Designing a minibinder against an HTH araC/xylS-type domain-containing protein

How does a small protein hold on to a surface that is both greasy and charged? Our target, an HTH araC/xylS-type domain-containing protein, offers a site where strands meet a helix. Tryptophan, methionine and small aliphatic side chains lie among several arginines, so a partner must cover nonpolar surface without stranding polar groups away from water.

The target sequence is: MAEHRYQSWMRYFTPGPVHHRLGLVCLGVGMQHGALPPVGPRTLDHHVAVVISAGRGWCTHPDDTRGRRHEVVAPALLWITPGVPHHFGADPVEGWDESFVDFTGSAVTAYTELGCIEPGRPLVPLTDAGPARAAIARVARAARPGNPLLEIEAAAAVHELLVALRRARADTTADGAPVLEALARDAFLPLSVAEHAARHGMTAAELRTAVRRSAGCSPKDYLLGIRLGRAKELLAGTDLPVSTVARRVGYDDPAYFSRLFTRRVGTPPVQFRAAQSRKVPGGYTSRVPDPGRPPRVPPAR

Our starting minibinder, 78 residues long, is: MAKKVELTLENVKKEIKKQNPSASDKQVEKLAKIILKEMKENGSLFGSSDGPSSEDMSIEQQIMEAVFIESEDLPKLS

A model of the two together, with the target as the first chain:
């Protein structure tokens, strides 16, 4: 049996009921360096993201009946999922550097749907551990003794960590990020979903799958969000007629655009513009106009 | 008993280099001075907490934690 030489520090917390309503809570944070003893096989009742930033080790996959060890080489992420056995360890000679965050919360479901948490994937190669380590460091900073905002800051940092991990994956089965960028570039063209898909060498079904994985919505809803965002900018920053704004963001029918804007934004385009403006007496430049009445001609005496 | 790691500039520099092998000697020196100053002035913030997670950190663990937290700033040091 090889001697395990390692150094570690960690901090744990018990967030209260209000903190749980933030959607994610941090339960613990820490770092370990060296030839750590094997962990598991065992289960936990919460999630752990374990970021391996240097060195090597091994893990087993919970559905591999032979218990075969798979090599872990930094940079990598190990997921611990509630109720799923985990089993891993550092190489007894080289060791590894790990940092980790224990977390839970109601937002886990949404992050799983968005592909940020991967319950069936215990080992995830990363391109770079740096951004994830930085996010874990922010959790650790929040956890310093005497911080009155500990649970709030730690929760925010866990949200950031999940995004950082999503960006850092070395292998992606989702073709979504390039597709989302391309859709955003073409968002204002009057193309159908099928036409968008064809421009990228995809069927409409393939495009729907890719966009669902990356943005959590349909291609139609993704494009709508971009179009309405631009419409708000035009309404707030220019005097363009609503009909012109509609065409500029990809709608031929201004009445349809106005109903859609109202439904999704919560106010009609004209009223949205008015809420952004201030009265400007006698202005000569194109600004958001005062929706008030025309000036009256003074009466004759 | 095991040798105790003392809070010294050299021990902080060693830990920075361990966690950040690609950091330049200039970056390591600058960060180590900041961390050493903070730990000497605010030692209870890093090793001595009133919470359940904090009570028995050794000086070595305190250095490890401080370096991990503050290494985010290494790219900003020149």

All structures and effects on binding here come from computation rather than measurement. Each candidate adds mutations to the best design so far, which we call the reference. Mutated positions always belong to the binder.

We begin with S to I at position 49, F to E at position 68 and E to D at position 72. This candidate comes out far behind in the prediction. In the reference, F68 on the binder's third helix nestles among the target's W9, M31, S99, I136, A137 and A140, while loop position 49 touches P145 and position 72 pairs with R138. Burying a carboxylate in place of that ring is probably costly, but the model cannot place the candidate reliably.

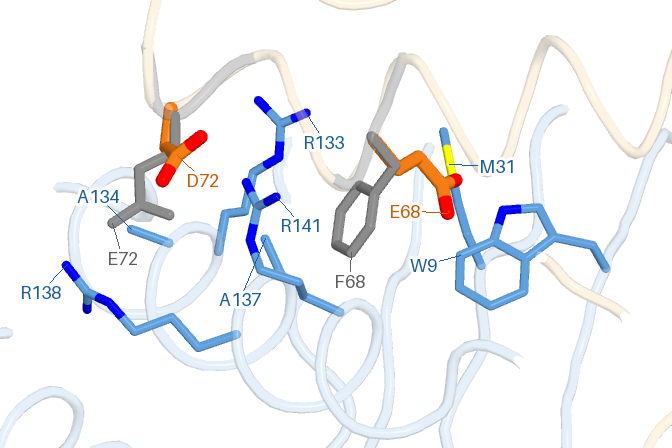
F to E at position 68 and E to D at position 72 are overlaid on the reference pose, with old side chains gray, new ones orange and target residues, including W9, M31 and R138, blue. In every panel, a dashed line is a polar contact in that particular model; the text counts only contacts that most of the models share.

Next come S to T at position 44, E to A at position 60 and F to E at position 68. We expect a much weaker binder. No dependable pose emerges. Alanine cannot keep position 60's hydrogen bond to the target's Q7, though suspicion falls on the glutamate shared with the previous candidate.

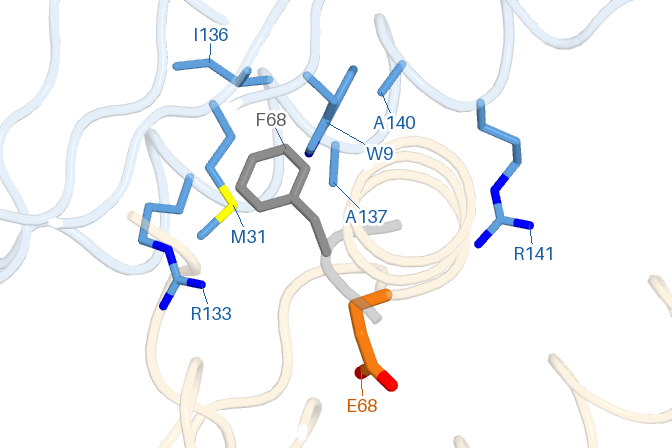
F to E at position 68 is overlaid on the reference pose near target W9, M31 and I136.

Now take V to I at position 12, E to D at position 55 and E to Y at position 65. This candidate comes out ahead in the prediction. Positions 12 and 55 have no lasting target contact, before or after. On the third helix, the binder's E65 lay against target W9 and formed a salt bridge with R11. Tyrosine lies against both, reaches target A140 and R144, and hydrogen bonds to their backbone. That broader fit plausibly outweighs the lost charge pair. All three mutations enter the reference.

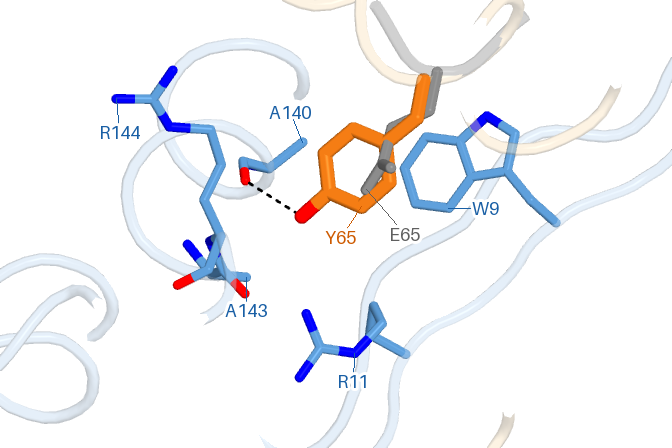
E to Y at position 65 appears with target W9, R11, A140 and R144.

With M to K at position 64, Y to F at position 65 and E to N at position 70, the expected result is a far weaker binder. Its placement is uncertain, so we reason from the reference. Lysine brings charge where methionine rests on the target's Q7, W9 and M31, phenylalanine lacks the hydrogen-bonding hydroxyl, and asparagine cannot form a salt bridge to target R141.

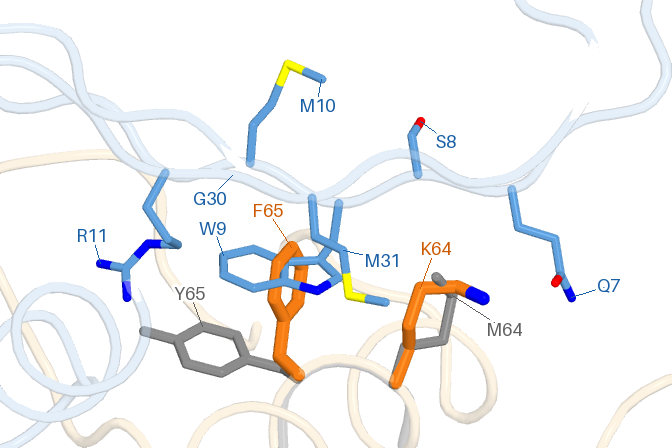
M to K at position 64 and Y to F at position 65 are overlaid on the reference pose near target Q7, W9 and M31.

Changing F to L at position 68, E to A at position 70 and E to Y at position 72 puts the candidate far behind in the prediction. There is no trustworthy pose. Leucine may underfill the phenylalanine's pocket, and the acids that paired with target R141 and R138 are gone.

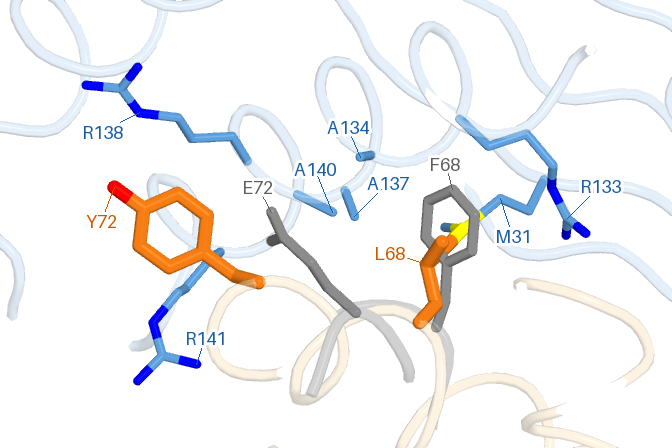
F to L at position 68 and E to Y at position 72 appear with target M31, A137 and R138.

What about Y to F at position 65, F to R at position 68 and I to F at position 69? Predicted binding is much weaker. The model settles on no clear arrangement. Arginine would put charge in a largely nonpolar pocket, and a ring may crowd the spot where isoleucine meets target A140, R141 and R144.

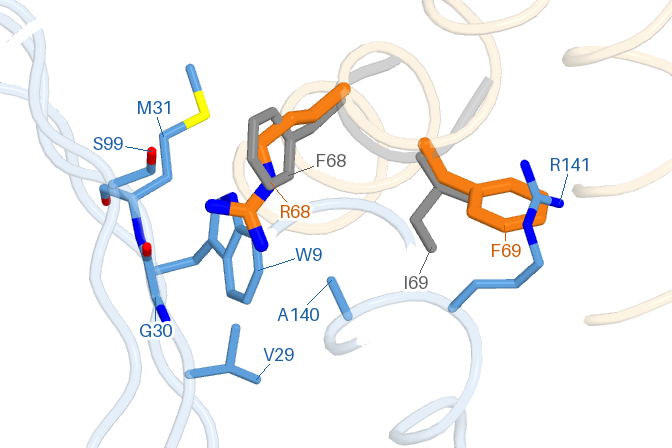
F to R at position 68 and I to F at position 69 are overlaid on the reference pose near target W9, M31 and R141.

Consider K to R at position 18, S to T at position 58 and A to F at position 66. This is expected to be a stronger binder. On the first helix, lysine hydrogen bonded to target Q7 and leaned on H33. Arginine keeps that H33 contact, moves its hydrogen bond there and adds a salt bridge to target D97, probably because its broad guanidinium can serve both partners. Positions 58 and 66 remain without steady contact.

The pose also shifts. The binder's F46 meets target R144 as its Y65 stops resting there, its M57 moves from target W9 and R11 to P145, and its M64 reaches target Q32. We therefore cannot credit arginine alone. The reference takes all three mutations.

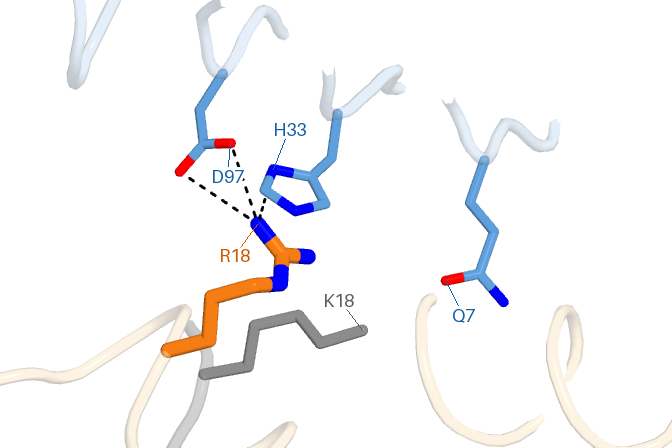
K to R at position 18 appears with target Q7, H33 and D97.

The next candidate carries S to I at position 54, M to D at position 64 and S to E at position 71, and falls far behind in the prediction. No reliable pose is found. Positions 54 and 71 had little or no contact, so a short acid replacing methionine beside target W9 and M31 is the likeliest problem.

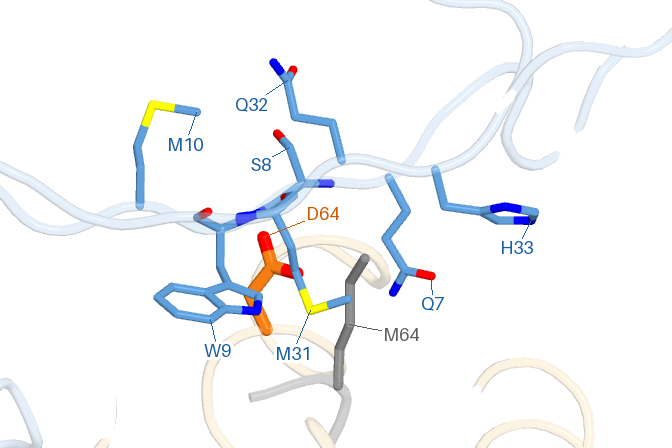
M to D at position 64 is overlaid on the reference pose near target Q7, W9 and M31.

We turn to R to Y at position 18, Y to F at position 65 and E to T at position 70. The prediction is a weaker binder. In a shifted pose, the new tyrosine hydrogen bonds to target R5, H33 and D97 but offers no salt bridge. Phenylalanine still covers target W9 and A140, without tyrosine's hydrogen bonds to the backbone of A140, A143 and R144. Threonine lets go of target R141. Any of these losses could matter.

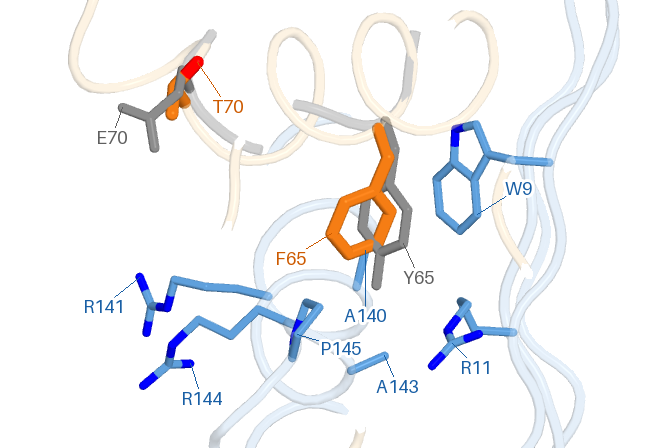
Y to F at position 65 and E to T at position 70 appear with target W9, A140 and R141.

Combining S to A at position 44, M to F at position 64 and Y to F at position 65 leaves us far behind in the prediction. Position 44 stays out of contact. The ring at 64 keeps methionine's neighbours and adds target S8 and H33, but the pose shifts and position 65 again loses its hydrogen bonds. Touching more residues need not mean fitting better.

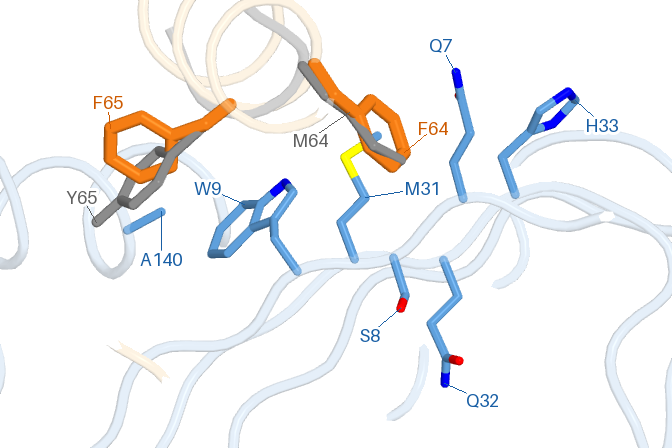
M to F at position 64 and Y to F at position 65 appear with target W9, M31 and A140.

Now we try R to E at position 18, F to Y at position 68 and E to D at position 72. A far weaker binder is expected. Glutamate trades target H33 and D97 for a salt bridge with R5, while the shorter aspartate touches target A134 instead of pairing with R138. Tyrosine retains the pocket contacts and hydrogen bonds to target S99 and the backbone of R133, so its own effect is unclear.

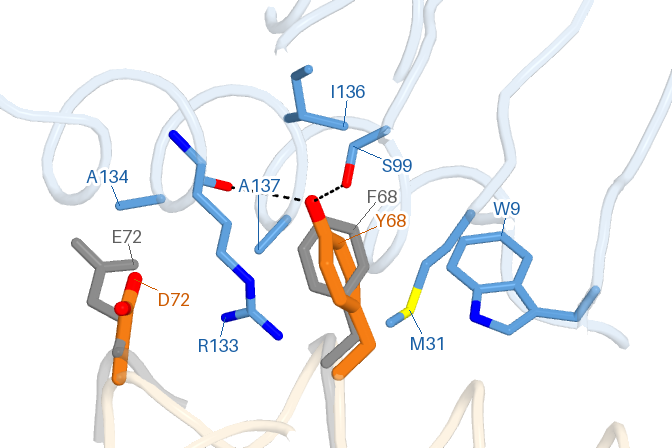
F to Y at position 68 and E to D at position 72 appear with target S99, R133 and A134.

With S to D at position 54, E to D at position 60 and F to M at position 68, the candidate comes out far behind in the prediction. Position 54 still has no steady partner, and position 60 gains a hydrogen bond to target Q7. Methionine, however, loses target S99, R133 and A140, suggesting that a flexible chain fills this pocket less well than a flat ring.

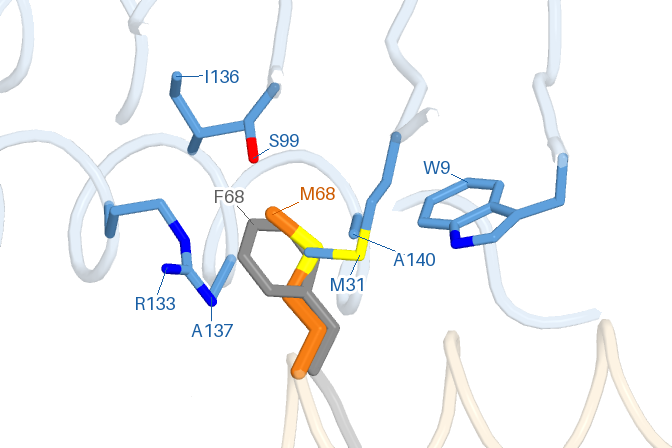
F to M at position 68 appears with target W9, M31, S99 and A140.

Take V to Y at position 5, Q to Y at position 19 and Q to S at position 61. Modelled binding is much weaker. Position 5 now grazes target Q7. Position 19 still contacts target M31 and R133, though its hydrogen bond now comes from its backbone. Serine keeps glutamine's bond to the backbone of target S8 but no longer reaches W9. These modest changes do not readily explain so large a drop.

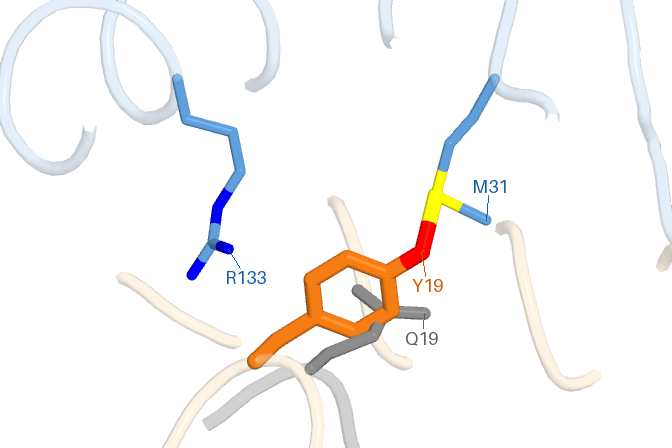
Q to Y at position 19 appears with target M31 and R133.

Next are E to A at position 60, M to N at position 64 and E to K at position 72. The prediction places this candidate far behind. Alanine gives up only a glancing contact. Asparagine hydrogen bonds to target Q7 and W9 but leaves M31 and Q32, and lysine cannot pair with target R138. As the pose shifts, the binder's R18 also loses target H33 and D97, so the damage seems to spread beyond the mutations.

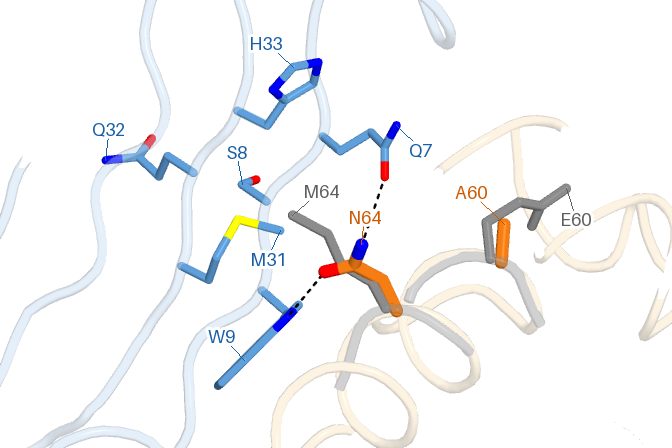
E to A at position 60 and M to N at position 64 appear with target Q7, W9 and M31.

Suppose we change D to L at position 50, F to W at position 68 and I to N at position 69. We expect a far weaker binder. Position 50 only brushed target P145 and G146. Tryptophan may be too bulky for the pocket, and asparagine too polar to replace isoleucine against target A140 and R141, but there is no dependable structure to check.

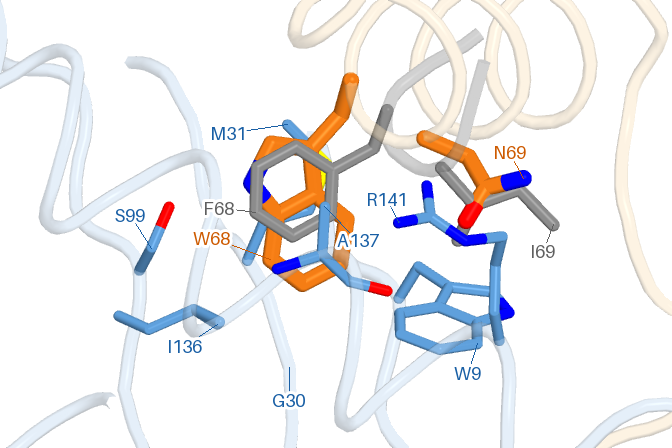
F to W at position 68 and I to N at position 69 appear with target W9, M31 and R141.

Another candidate has S to D at position 49, D to E at position 50 and Y to W at position 65. It comes out behind in the prediction. Both loop positions remain marginal. Tryptophan lies against target W9 and R11 and bonds to the backbone of A140, but loses the hydrogen bonds to A143 and R144. The binder's F68 also parts from target W9, perhaps displaced by the larger ring.

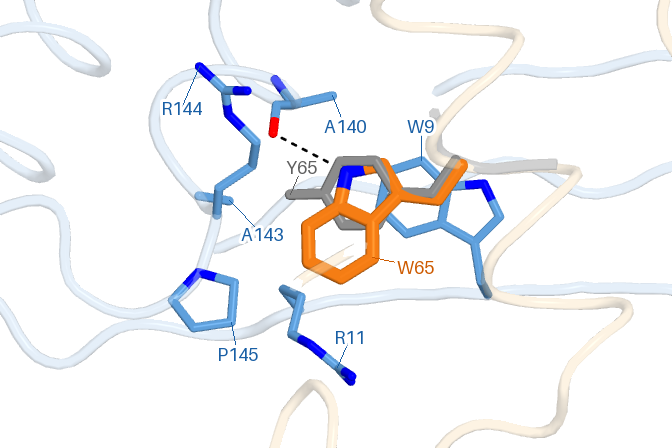
Y to W at position 65 appears with target W9, R11, A140 and R144.

For F to L at position 68, I to K at position 69 and E to S at position 70, predicted binding is far weaker. The pose is unresolved. Plausibly, leucine leaves space in the pocket, while target R141 faces a new positive charge and loses an acidic partner.

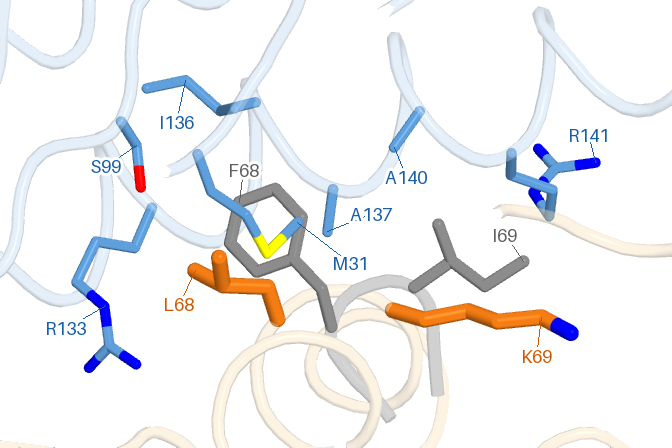
F to L at position 68 and I to K at position 69 appear with target M31, A140 and R141.

The best design thus combines the third and seventh candidates' mutations, giving the binder I12, R18, D55, T58, Y65 and F66. It comes out far ahead of the start in the prediction, with a confidently modelled interface.

Its sequence is: MAKKVELTLENIKKEIKRQNPSASDKQVEKLAKIILKEMKENGSLFGSSDGPSSDDMTIEQQIMYFVFIESEDLPKLS

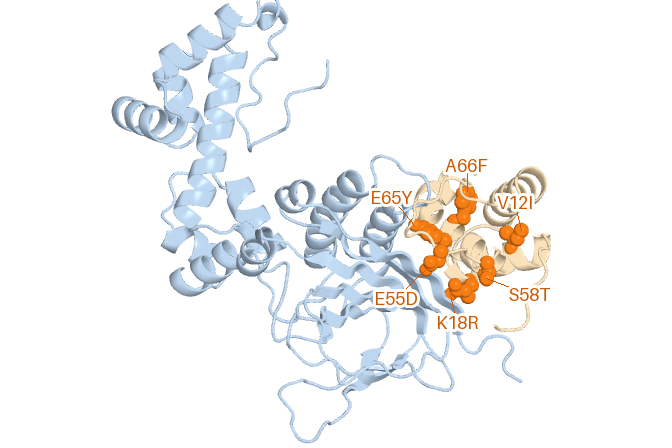
The final complex shows the target in pale blue and the binder in pale orange, with side chains that differ from the start as orange spheres.

So what does this target want? The predictions favor a third helix with a nonpolar core: flexible methionine at 64 over the target's strands, phenylalanine at 68 between its strands and helix, and isoleucine at 69 against that helix. At 65 they favor tyrosine, whose ring covers target W9 while its hydroxyl can reach the backbone. Around this core, they favor arginine at 18 facing target H33 and D97, glutamines at 19 and 61, and glutamates at 70 and 72 facing target R141 and R138.

Because mutations always came in groups, each preference is an inference. Together, the predictions argue against charge at 64, 68 or 69, against resizing the side chains at 64 and 68, and against giving up the hydroxyl at 65 or the salt bridges at the rim.